An oily patch bordered by charged side chains poses a double problem for a binder: it must cover the nonpolar surface closely while finding partners or water for the charges around it. The target here, a bacterial HNH nuclease domain-containing protein, presented such a site to a 90-residue minibinder. All structures and binding outcomes below were computed, not measured.

Target sequence: MSKAYVSAALKRLVCNRADFACEYCLMPEISVFVPHEIDHIIAEKHGGQTNENNLALACTICNKYKGSDLASIDPMNGEIVRLYHPRRDRWREHFKLEKGEIIPLTSIARVTVKLLQINRPERVEERRLLSQANILDIP

Starting binder: EELSEEEEYLKKRFFKKLYVRMLMMYLQAEEDMEDLKESGEFSPEELEELLRYVRRRKEKLKQMIEAFEEYLRENGYESIIDEFRGVFED

At the start, the binder's first helix laid F14, F15 and L18 against a target patch around L129 and L130. Its second helix stretched from the target's R12 and F20 to Q132 and A133. Both helices met at the target's I30.

With F14L+K17D, the binder was expected to bind far less tightly, and the starting sequence remained the working design. The F14 ring had covered the target's E126, L129 and L130, while K17 had no steady partner. The variant could not be placed reliably on the target. Lost aromatic surface or the reversed charge could have been responsible.

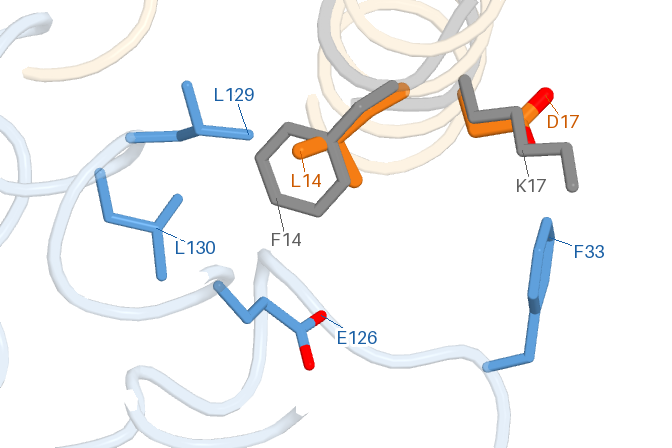
F14L+K17D near target F33, E126, L129 and L130, with old side chains gray, new ones orange and target residues blue. Here and below, any dashes link polar atoms that lie close in one sampled model; the text goes by what most predictions agree on, which may be fewer bonds.

Computed binding for E49Y+M64E fell below that of the working design. Position 49 merely traded a faint touch on the target's R12 for one on L13. M64 had rested on the target's I30, which glutamate hardly reached. A carboxylate beside a hydrocarbon side chain is plausibly costly, though neither substitution was tested alone.

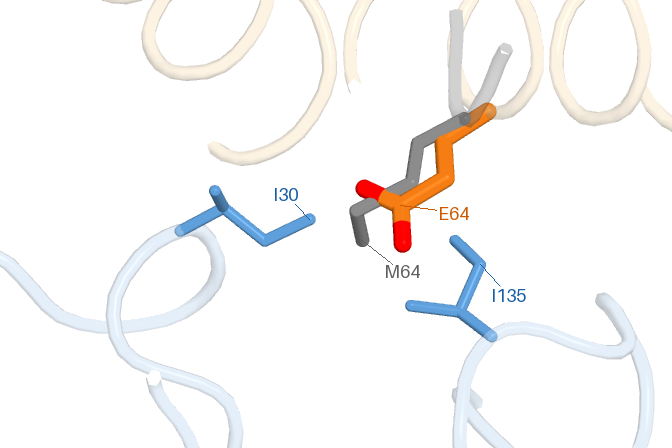
M64E with target I30 and I135.

L61I+Y71Q was expected to weaken binding. I61 still met the target's I30, and Q71 still met Q132 and A133, but the binder's L50 lost its contact with R12. With both edited positions keeping their partners, the cause was unclear.

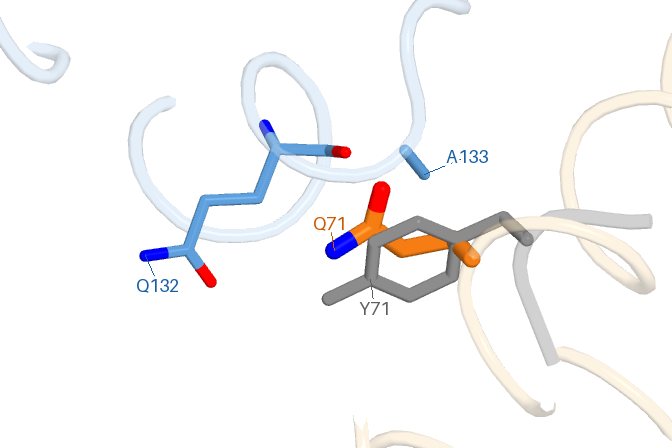
Y71Q with target Q132 and A133.

With L18V+M22A, the binder was predicted to bind more tightly, and this became the working design. Both first-helix side chains shrank. Position 18 kept the target's S31 but released L130 and I135, while position 22 kept I30 and released I135. Meanwhile, the binder's K17 formed a salt bridge with E126, and its M25 reached E29. Removing bulk may have let the helix settle more comfortably.

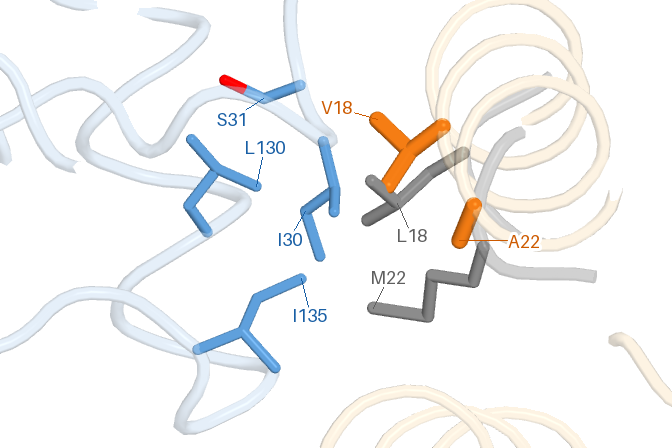
L18V+M22A with target I30, S31, L130 and I135.

The prediction for F14Q+E49Q placed it far below the working design. Q14 gave up the ring's packing on the target's E126, L129 and L130 for a hydrogen bond to the S31 backbone. Q49 lost the salt bridge that E49 had by then made with R12, and lay against L13 instead. The binder shifted on the target, suggesting that the new hydrogen bond was a poor exchange for these anchors.

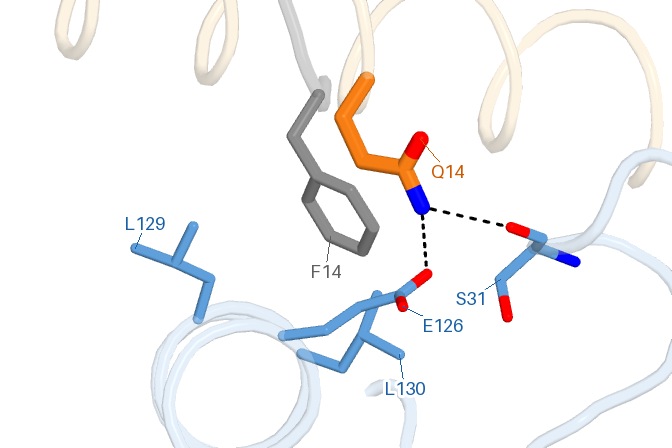
F14Q with target S31, E126, L129 and L130.

R56E+L61M was expected to leave binding about as it was, and was not kept. E56 preserved a hydrogen bond to the target's N16 and added a salt bridge to R12, while M61 leaned more fully on I30. However, the binder's R52 came close to the like-charged R12, and its R21 left I30. Gains and losses may have cancelled.

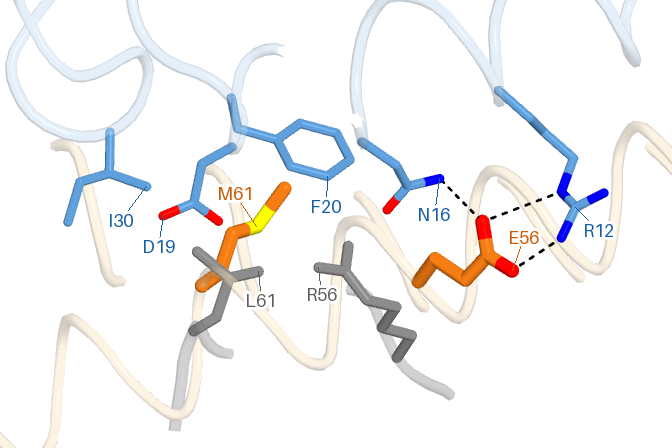
R56E+L61M with target R12, N16, D19, F20 and I30.

With R21K+R57K, the binder was expected to bind far more tightly, so both lysines entered the working design. K21 retained packing on the target's I30 and a hydrogen bond to the V32 backbone, but left F33. K57 stayed on F20 without arginine's salt bridge to E29, and the binder's K17 lost its bridge to E126. In return, the binder's M64 reached P28 and I135, and its K60 settled against D19. Lysine keeps arginine's charge with a smaller head group, which perhaps allowed a closer fit.

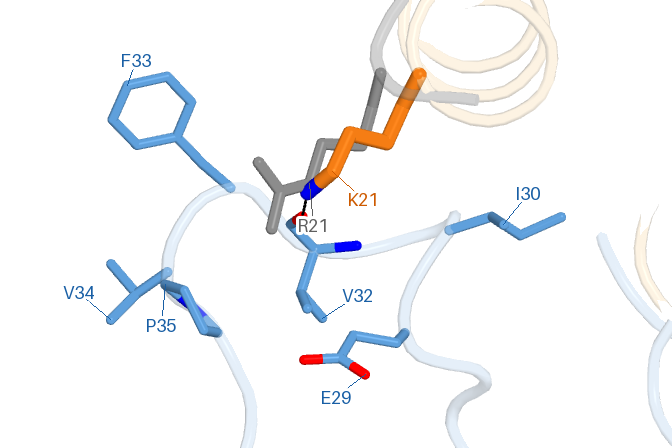
R21K with target E29, I30, V32, F33, V34 and P35.

Modelling put A22V+E49Q well below the working design, with a large predicted loss. V22 still touched the target's I30, while Q49 lost even a faint contact with R12. The binder's V18 came off I30, and its M64 came off P28 and I135. A branched side chain at 22 may have wedged the surfaces apart, but E49Q had now appeared in two steep declines and could not be excused.

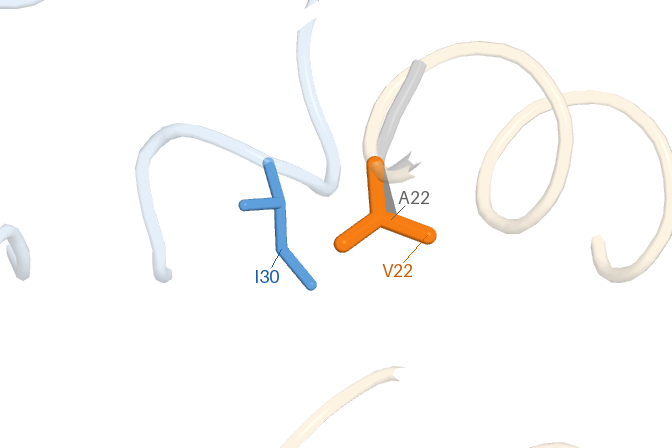
A22V with target I30.

M25N+M64I was expected to weaken binding severely. M25 had lain across the target's E29 and I30, whereas the shorter, polar asparagine only grazed I30. I64 kept I30 and I135 but lost P28. The binder's V18 and A22 also left I30, and K21 lost its backbone hydrogen bond. New contacts from K21 to F33 and L61 to I30 apparently could not compensate.

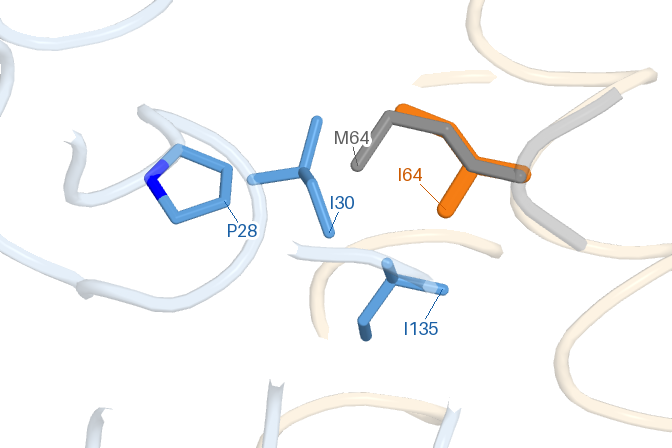
M64I with target P28, I30 and I135.

With F14Y+A67P, the binder was predicted to bind less tightly. Tyrosine kept the target's E126, L129 and L130 as partners, while proline lost alanine's light touches on A133, N134 and I135. The binder's K11 and F15 gained contacts, but its K60 lost a salt bridge to D19. The added hydroxyl might have suited the leucine patch poorly, or proline might have strained the second helix.

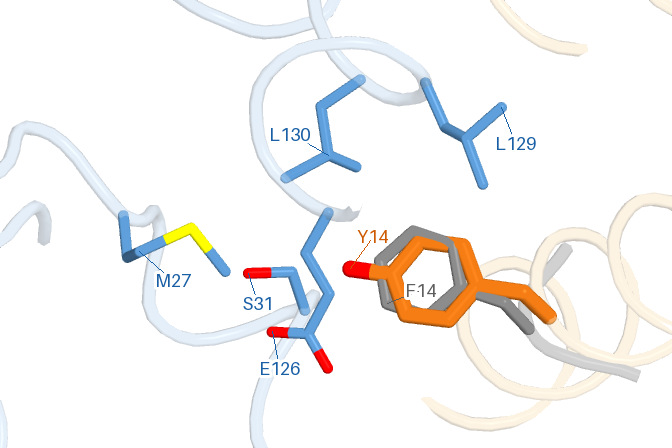
F14Y with target M27, S31, E126, L129 and L130.

Computed binding for M64Q+F68L rose above that of the working design, and the pair was carried forward. Q64 kept only the target's I30, releasing P28 and I135, and L68 just brushed the A133 and I135 that phenylalanine had covered. Nearby, the binder's F15 reached A133, and its Y71 formed a hydrogen bond to Q132. Less bulk at 68 may have made room for these neighbors. Unlike the earlier glutamate, glutamine brought no charge to I30, though its own contribution was not isolated.

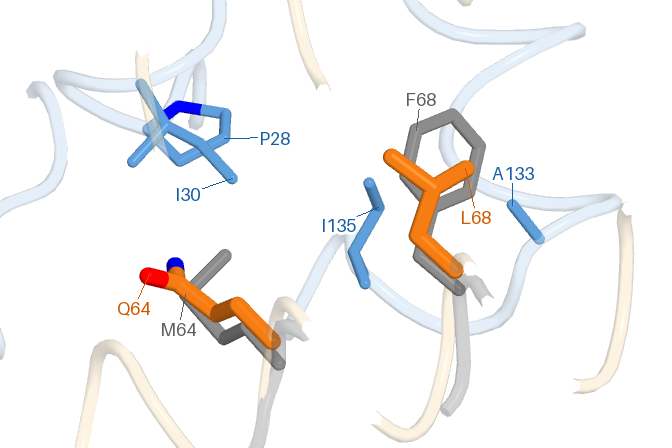
M64Q+F68L with target P28, I30, A133 and I135.

L10E+L72F was expected to leave binding essentially unchanged, and was set aside. Neither position held a steady contact with the target before or after, which probably explains why a new charge and a new ring mattered so little.

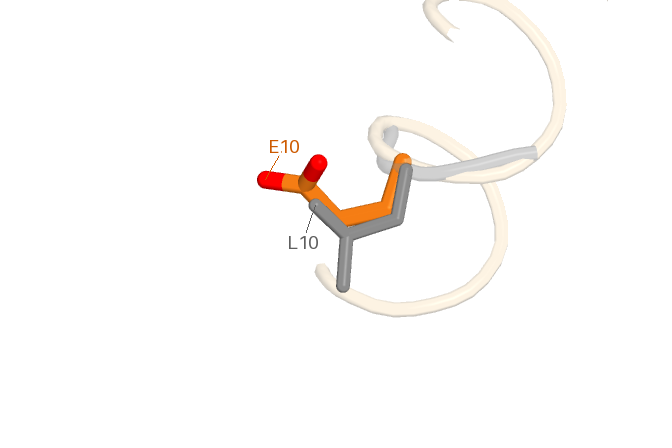
L10E, with no target residue close enough to be drawn.

With L50I+Y71H, the binder was expected to bind about as tightly, so the working design stood. Isoleucine packed on the target's R12 as leucine had. Histidine stayed against Q132 and A133 and hydrogen-bonded to the Q132 backbone. Each replacement seemed able to do its predecessor's job.

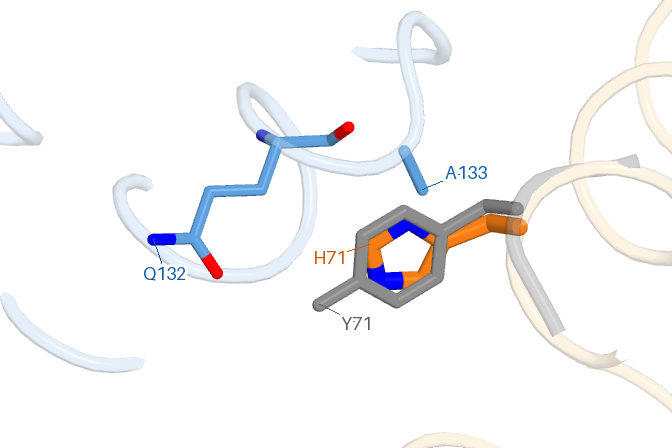
Y71H with target Q132 and A133.

The prediction for Y53F+A67S placed it level with the working design, which was retained. Phenylalanine covered the same target residues as tyrosine, namely R12, C15, N16 and F20, suggesting that the ring mattered more than its hydroxyl. Serine, like alanine, only skimmed A133, N134 and I135.

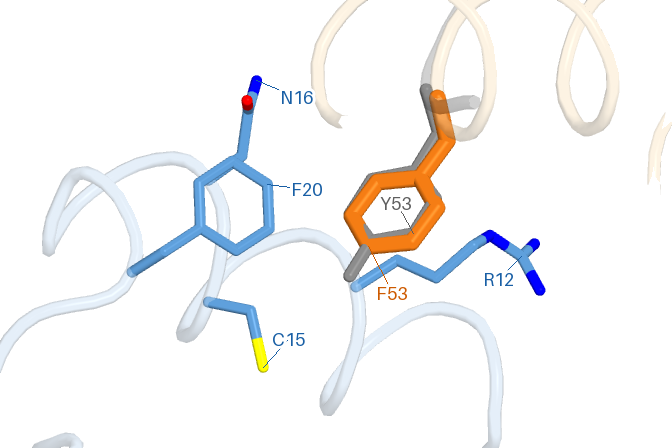
Y53F with target R12, C15, N16 and F20.

L50K+Y71A was expected to make little difference to binding, and was not adopted. K50 replaced packing on the target's R12 with a nearby like charge. A71 kept A133 but lost the packing and hydrogen bond with Q132. These contacts do not explain the tolerance, although both positions lay toward the ends of the interface, where water may soften such changes.

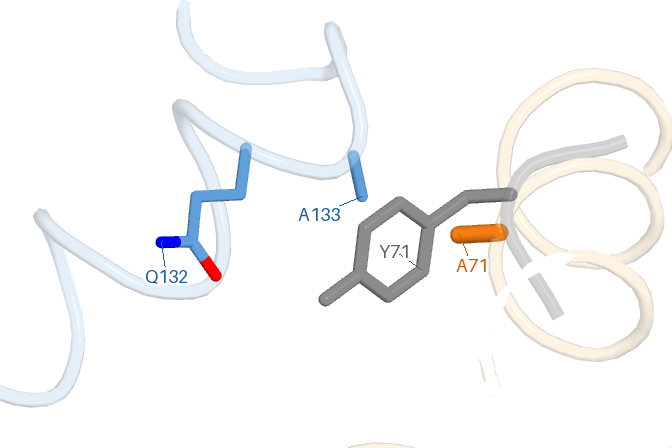
Y71A with target Q132 and A133.

With F15L+A67P, the binder was predicted to bind just as tightly, and the working design stayed. L15 lost the ring's contacts with the target's L129 and A133, while P67 packed on I135. Proline's tolerance here hinted that F14Y had caused the earlier decline, but the surrounding sequence had changed in between.

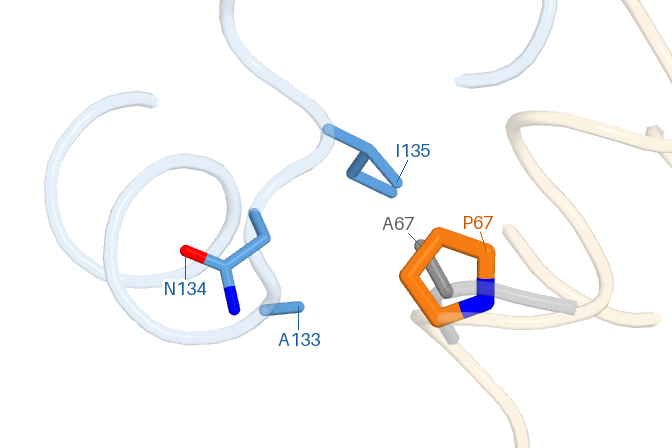
A67P with target A133, N134 and I135.

The best design was therefore the one carrying L18V+M22A, R21K+R57K and M64Q+F68L. It was predicted to bind far more tightly than the start, with a confidently modelled interface.

Final binder: EELSEEEEYLKKRFFKKVYVKALMMYLQAEEDMEDLKESGEFSPEELEELLRYVRRKKEKLKQQIEALEEYLRENGYESIIDEFRGVFED

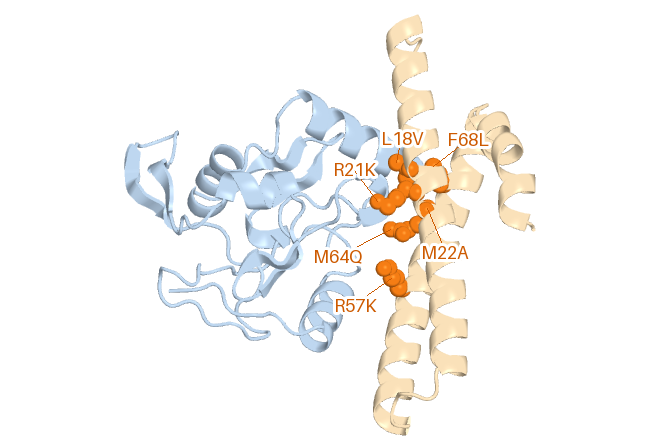
The final complex, with the target pale blue, the binder pale orange and side chains that differ from the start as orange spheres.

For this target, the predictions favored two aromatic anchors: phenylalanine at binder position 14 over the target's E126, L129 and L130, and tyrosine or phenylalanine at 53 over R12, C15, N16 and F20. Around the target's I30, they favored a close fit from the binder's small V18 and A22, flexible M25 and neutral Q64, with leucine nearby at 68. Lysines suited 21, which reached the target's V32 backbone, and 57, which lay on F20. The binder's E49 paired with R12, its R56 with D19, and its K60 with D19 and D137. Binder positions 10, 15, 50, 67, 71 and 72 appeared more forgiving in the final setting.

The predictions argued against replacing the binder's F14 or E49, adding bulk at 22, shortening M25, or placing an acid at 64. Because substitutions always came in pairs, those warnings remain inferences. More broadly, the models favored a good overall fit over extra contacts at any one position, since every predicted gain came from smaller side chains that gave up some of their own.